Side-chain preferences of a minibinder against an HxlR family regulator

A helical arginine, preceded in the chain by a tyrosine and another arginine, is the most distinctive residue of this site on an HxlR family transcriptional regulator from Bacteroidota. All structures and binding effects described here are inferred by computation, not observed.

Target sequence: MKQEAAYVCTVKDQEDLKYLQDTLYVISGKWRPQVMVAIYNGNHRYREIAKSIPGITFRMLSKELKEMEMNKLILREQDPDFPKTVTYNLTEYCASLYPLIQTMVKWAKSHREALK

Starting minibinder, 87 residues: DEKLDAEIAEMFLAGADDSDSNPEDLKDFLREIISDFIDEEEEGLSSEEKYRKVVERLLRVLGEAVEERKDERLELIYPLYLEVVSE

A model of the two together, with the target as the first chain:
Amino acid sequence: MKQEAAYVCTVKDQEDLKYLQDTLYVISGKWRPQVMVAIYNGNHRYREIAKSIPGITFRMLSKELKEMEMNKLILREQDPDFPKTVTYNLTEYCASLYPLIQTMVKWAKSHREALK
Amino acid sequence: DEKLDAEIAEMFLAGADDSDSNPEDLKDFLREIISDFIDEEEEGLSSEEKYRKVVERLLRVLGEAVEERKDERLELIYPLYLEVVSE
Repeated sequence: MKQEAAYVCTVKDQEDLKYLQDTLYVISGKWRPQVMVAIYNGNHRYREIAKSIPGITFRMLSKELKEMEMNKLILREQDPDFPKTVTYNLTEYCASLYPLIQTMVKWAKSHREALK
Repeated sequence: DEKLDAEIAEMFLAGADDSDSNPEDLKDFLREIISDFIDEEEEGLSSEEKYRKVVERLLRVLGEAVEERKDERLELIYPLYLEVVSE
């Protein structure tokens, strides 16, 4: 009977905990998931992104975009031709987080059911 | 449109909120704002007409915000905006 052992925690030491904290830092922002989803859904211009996220201010969006760019989650690009449009795009590195995020959502749905 | 002018002022303030005194980064943000508004102009206008309308509106809003002393950091943005639009 081996099914009870399917979930094994391999996080054992301070180095592993530090990497876990890094992951939480990258994915834990009040607005970070909403900005990621907004860009994934085709909103690539600053004002488009702002309009797609209820309650976000321009100040919060500017801060979030800078942080996401520093963490290599998005790429800010400017077209050299008039009107030199600026777009924000998710990176391939950001896409590497999708399986983790999907697992987190699945777990969160189960968690909400458990709390009923 | 008073609601749109307030939104423009808030975008300028978002750019000014950064305590970084790097004028090239701030000018890049100003170009980004201009390009966003150009994309929203009427399709029947030439590129030059769109640019002129956007630049003049943003300059008016920025100038009024500076004159009203809404935020001292806008005084730093105003000359940089003039540099950007003279390109």

That arginine, target R47, initially forms salt bridges with binder E7 and E40. The binder's first helix covers target F58, its second runs past target R45, Y46 and the strand residues R76 and V86, and its third meets F82 in a target loop. Each variant is compared with the baseline, the best design so far.

1. E7D shortens a first-helix glutamate that pairs with target R47 and rests against F58. The change is predicted to be very harmful, and the baseline stands. No reliable binding pose emerges, perhaps because aspartate keeps the charge but lacks the reach.

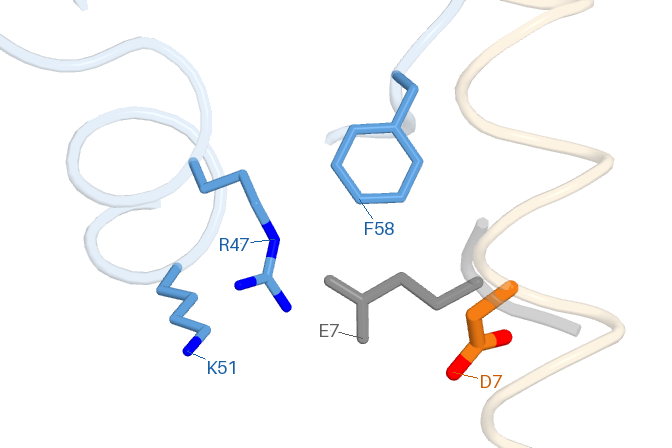
E7D, overlaid on the earlier pose, with the old side chain gray, the new one orange and target R47, K51 and F58 blue. Each close-up shows one of several predicted models, with close polar atoms joined by dashes; the text follows the consensus of the predictions, so the two can differ.

2. E32T replaces a second-helix glutamate that forms a salt bridge with target R76, touches V86 and hydrogen-bonds to Y88. The variant is superior by the score and becomes the baseline. Threonine hydrogen-bonds to target R76 and packs against Y46 and V86, while binder D28, R31 and S35 gain contacts. The compact side chain may let the helix settle closer.

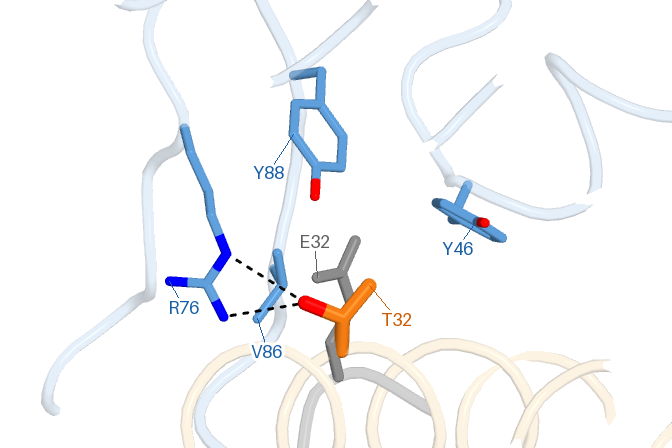
E32T beside target Y46, R76, V86 and Y88.

3. R31Y exchanges a second-helix arginine lying against target Q78. The result is a predicted loss, so arginine stays. Tyrosine meets target K84 instead, apparently a poor substitute for Q78.

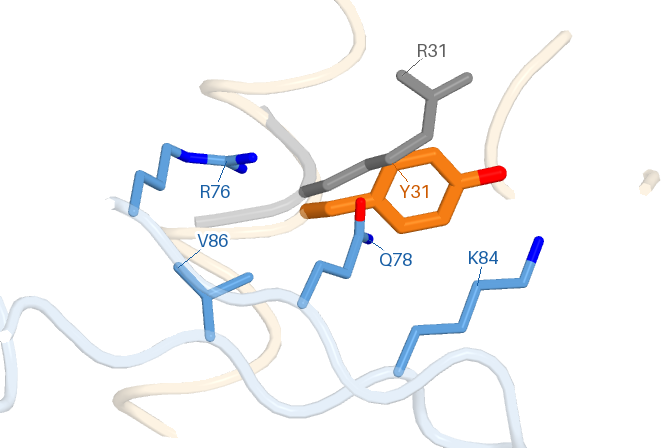
R31Y with target R76, Q78, K84 and V86.

4. D28S/E40D alters two second-helix acids: D28 packs against target R76 and shares a backbone hydrogen bond with it, and E40 pairs with target R47. The combination is predicted to destabilize the complex and is dropped. Serine still hydrogen-bonds to R76 and aspartate keeps the salt bridge. Lost packing or shorter reach could be responsible, but neither change is isolated.

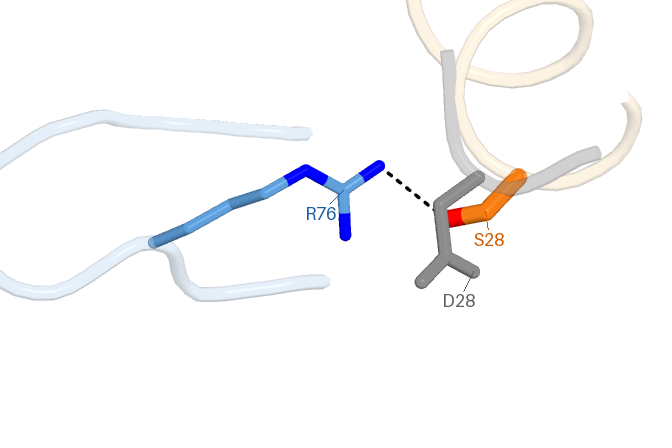
D28S next to target R76.

5. S35L/D36Y replaces second-helix neighbors. S35 hydrogen-bonds to target R45 and the V86 backbone, while D36 pairs with target R45 and bonds to the backbone of Y46 and R47. By the model, this variant is far less likely to bind, and it is discarded. It cannot be placed with confidence, plausibly because bulky side chains disrupt a close polar network, though either change could be the cause.

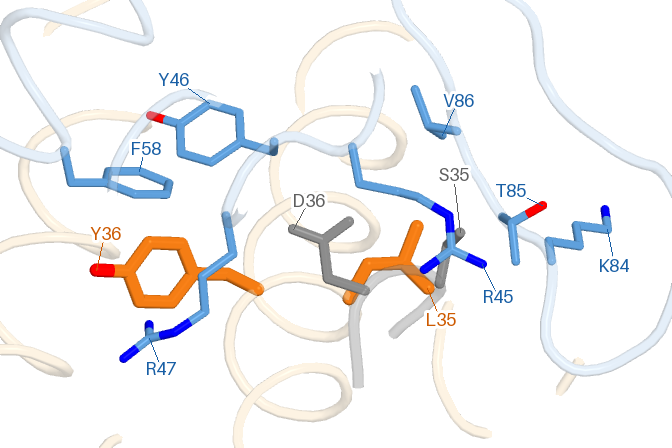
S35L/D36Y among target R45, Y46, R47, T85 and V86.

6. S47N enlarges a third-helix serine that touches target F82. The change is predicted to be harmless but brings no advantage and is not kept. Asparagine preserves that contact. Binder D39 gains a hydrogen bond to target T85, possibly offsetting contacts lost by binder R31 and S35.

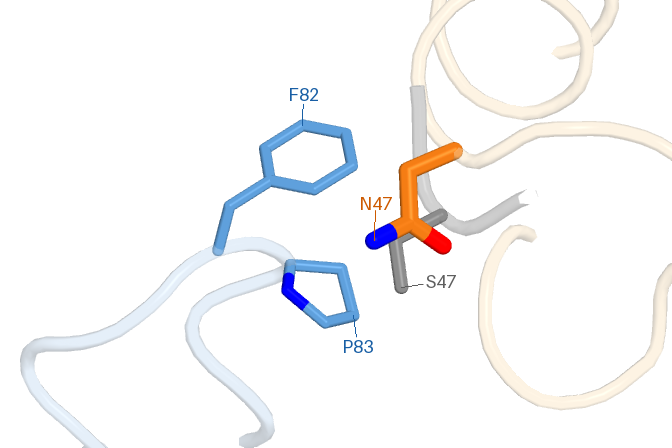
S47N beside target F82 and P83.

7. D36V/I38F changes the aspartate bonded to target R45, Y46 and R47, along with a second-helix isoleucine touching target P83. A large predicted loss leaves the baseline in place. No dependable pose is found. Valine cannot reproduce the carboxylate's hydrogen bonds, although the larger phenylalanine may also contribute.

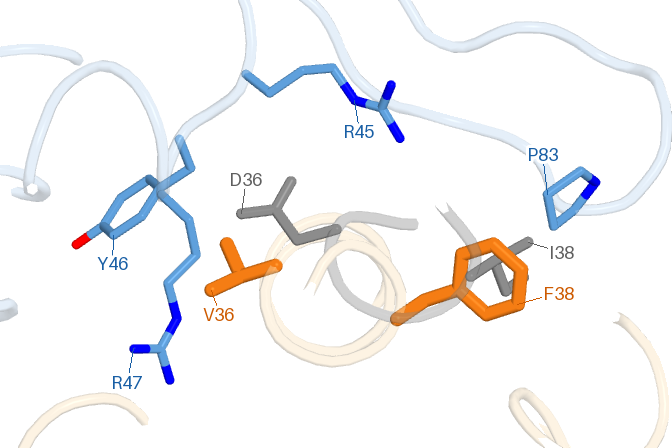
D36V/I38F with target R45, Y46, R47 and P83.

8. D36I replaces only that aspartate, the partner of target R45 and of the Y46 and R47 backbone. The variant is far inferior by the score and is set aside. Its placement is uncertain, suggesting that a nonpolar residue here is enough to unsettle the interface.

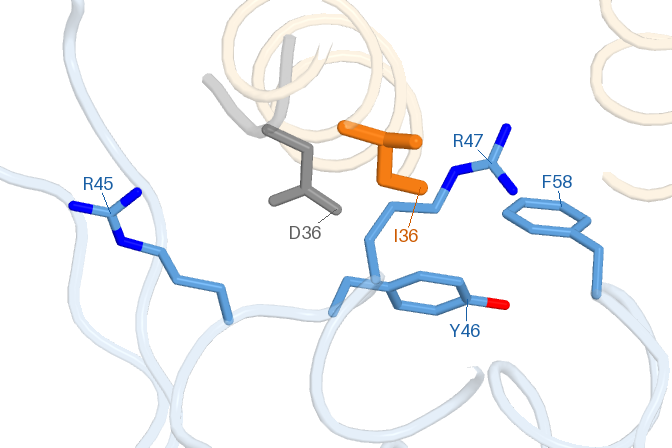
D36I near target R45, Y46, R47 and F58.

9. D25E/D28N changes two second-helix aspartates, the first grazing target K66 and the second lying against target R76. Together they are predicted to stabilize the complex, and both carry forward. E25 forms a salt bridge with K66, while N28 retains the aspartate's contacts. This comparison alone cannot divide the credit.

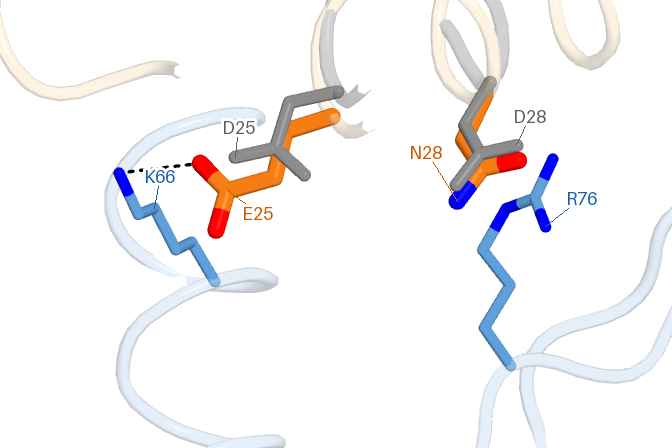
D25E/D28N with target K66 and R76.

10. R31Y, made on the updated baseline, replaces the arginine resting on target Q78. It is predicted to be harmful and is not adopted. The ring only brushes target R76, Q78 and V86, and added packing between binder D39 and target R45 apparently fails to compensate.

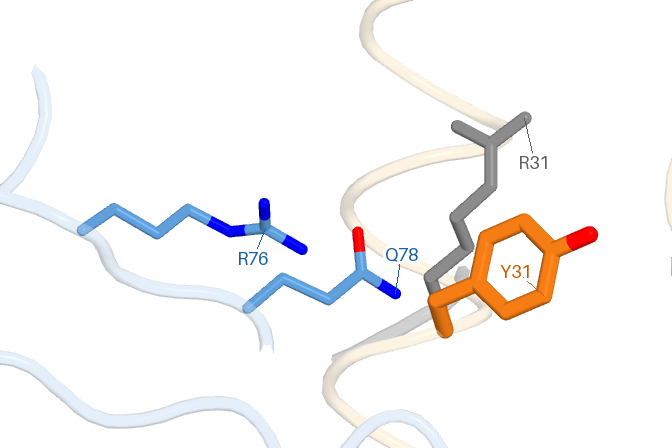
R31Y beside target R76 and Q78.

11. E25D shortens the glutamate paired with target K66. The variant is about equal by the score, so E25 remains. Aspartate also forms the salt bridge, which suggests that D28N supplied most of the gain in variant 9, for reasons its contacts do not reveal.

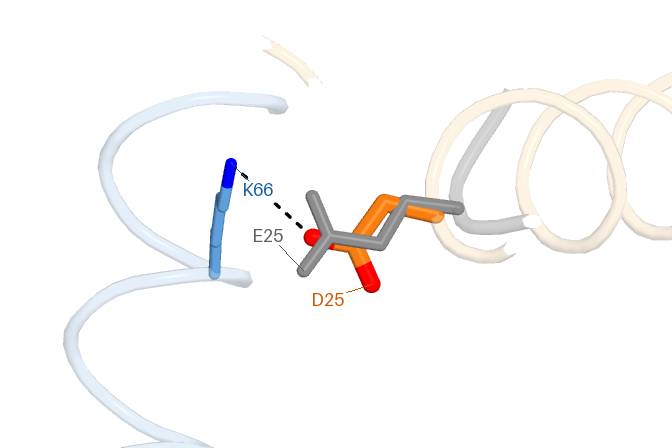
E25D next to target K66.

12. F29Q replaces a second-helix phenylalanine packed against target Y46. The change is predicted to be helpful and joins the baseline. Glutamine hydrogen-bonds to Y46, although binder E10 and A14 lose packing and binder D36 loses its salt bridge to target R45. A polar partner may suit this tyrosine better than another ring.

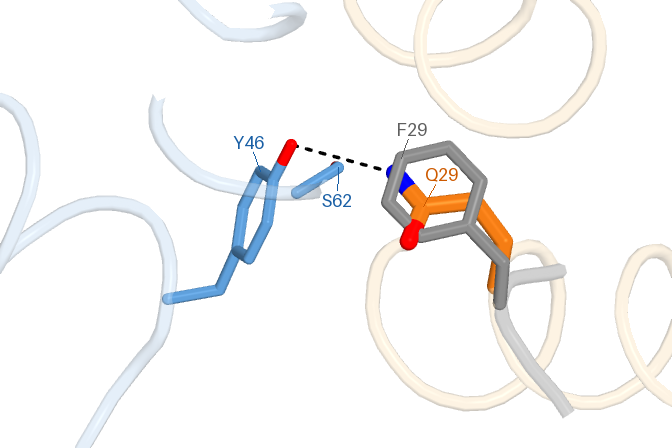
F29Q with target Y46 and S62.

13. R31Y, now alongside binder Q29, again removes the arginine touching target Q78. The model finds this variant about as likely to bind as the baseline, which is retained. Here tyrosine keeps the Q78 packing, which may explain why the earlier penalty disappears. Binder E10 and D36 regain contacts, while Q29 loses its bond to target Y46.

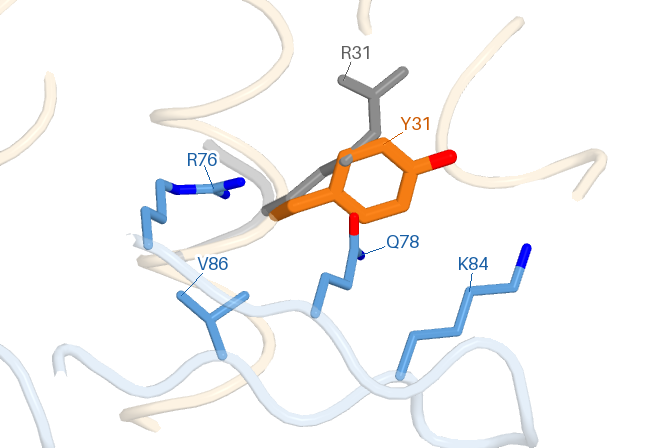
R31Y among target R76, Q78, K84 and V86.

14. S21A removes the hydroxyl from a binder loop residue with no persistent target contact. The result is a predicted gain and a new baseline. Alanine only skims target K66, but binder E10, A14 and E25 gain packing against target F58, R59 and K66, respectively, as some contacts with target Y46 and R47 lapse. The benefit is probably indirect, perhaps arising from the loop's shape.

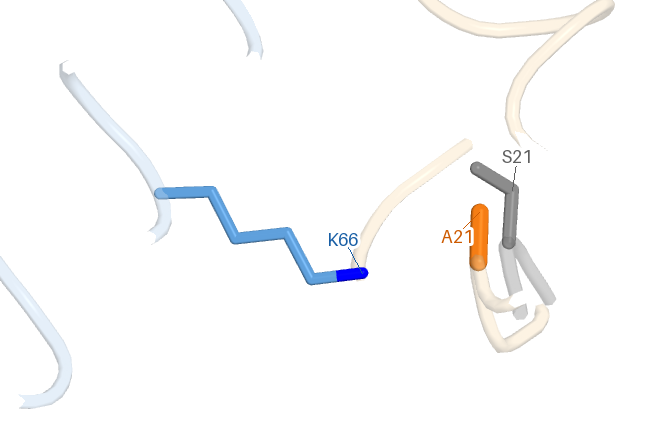
S21A near target K66.

15. D36I replaces an aspartate that now packs against target Y46 and R47 and hydrogen-bonds to the R47 backbone. It is predicted to destabilize the complex severely and is rejected. Isoleucine meets target Y46 and F58 in a shifted pose, and binder E7, E10 and M11 lose contacts. The aspartate's bond to the backbone seems to hold the binder in register.

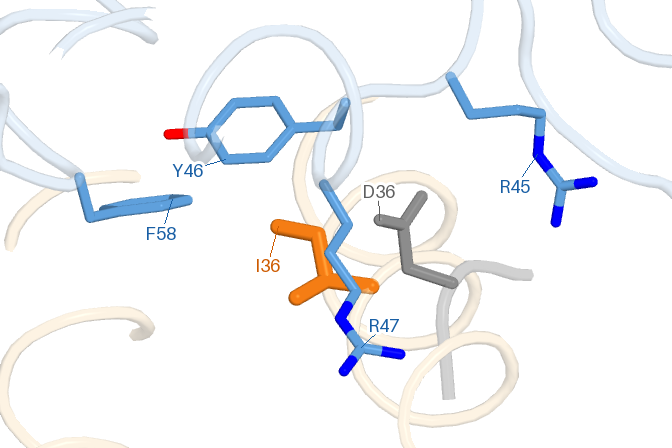
D36I with target R45, Y46, R47 and F58.

16. E40L replaces the glutamate that lies along target R47 and pairs with its charge. The predicted loss is large, and glutamate stays. Leucine packs against target Y46, R47 and F58, but the salt bridge disappears and binder A14, E25 and N28 lose contacts. Nonpolar packing appears unable to replace charge pairing here.

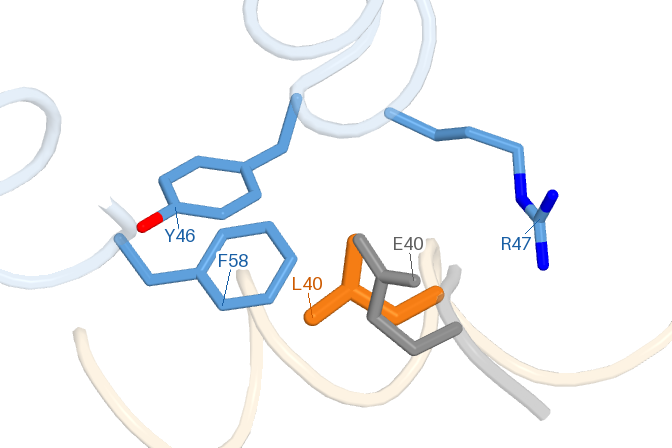
E40L, with the old binder overlaid on the new pose, beside target Y46, R47 and F58.

The best design is variant 14, which carries S21A/D25E/D28N/F29Q/E32T. It is far superior to the start by the score, and its interface is predicted with confidence.

Final sequence: DEKLDAEIAEMFLAGADDSDANPEELKNQLRTIISDFIDEEEEGLSSEEKYRKVVERLLRVLGEAVEERKDERLELIYPLYLEVVSE

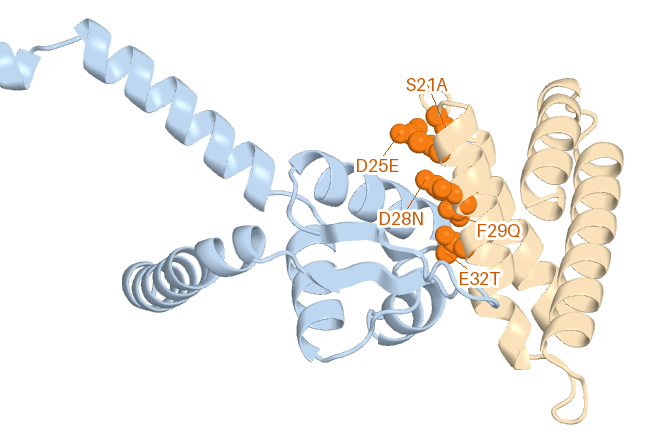
The final complex, with the target pale blue, the binder pale orange and side chains that differ from the start as orange spheres.

The predictions favor a binder that surrounds target R47 with acids: glutamates at positions 7 and 40 for its charge, and aspartate at 36 for its backbone. Binder M11 covers target Y46 and F58, the small S35 bonds to target R45 and V86, and the third helix rests on target F82. Near target R76, neutral polar residues are favored, threonine at binder position 32 and probably asparagine at 28. Glutamine is preferred to phenylalanine at 29, where it ultimately bonds to target S62, and alanine to serine at 21. Either acid serves at 25, opposite target K66. The predictions argue against shortening binder E7, placing hydrophobic side chains at 36 or 40, and introducing tyrosine at 31, which is neutral at best.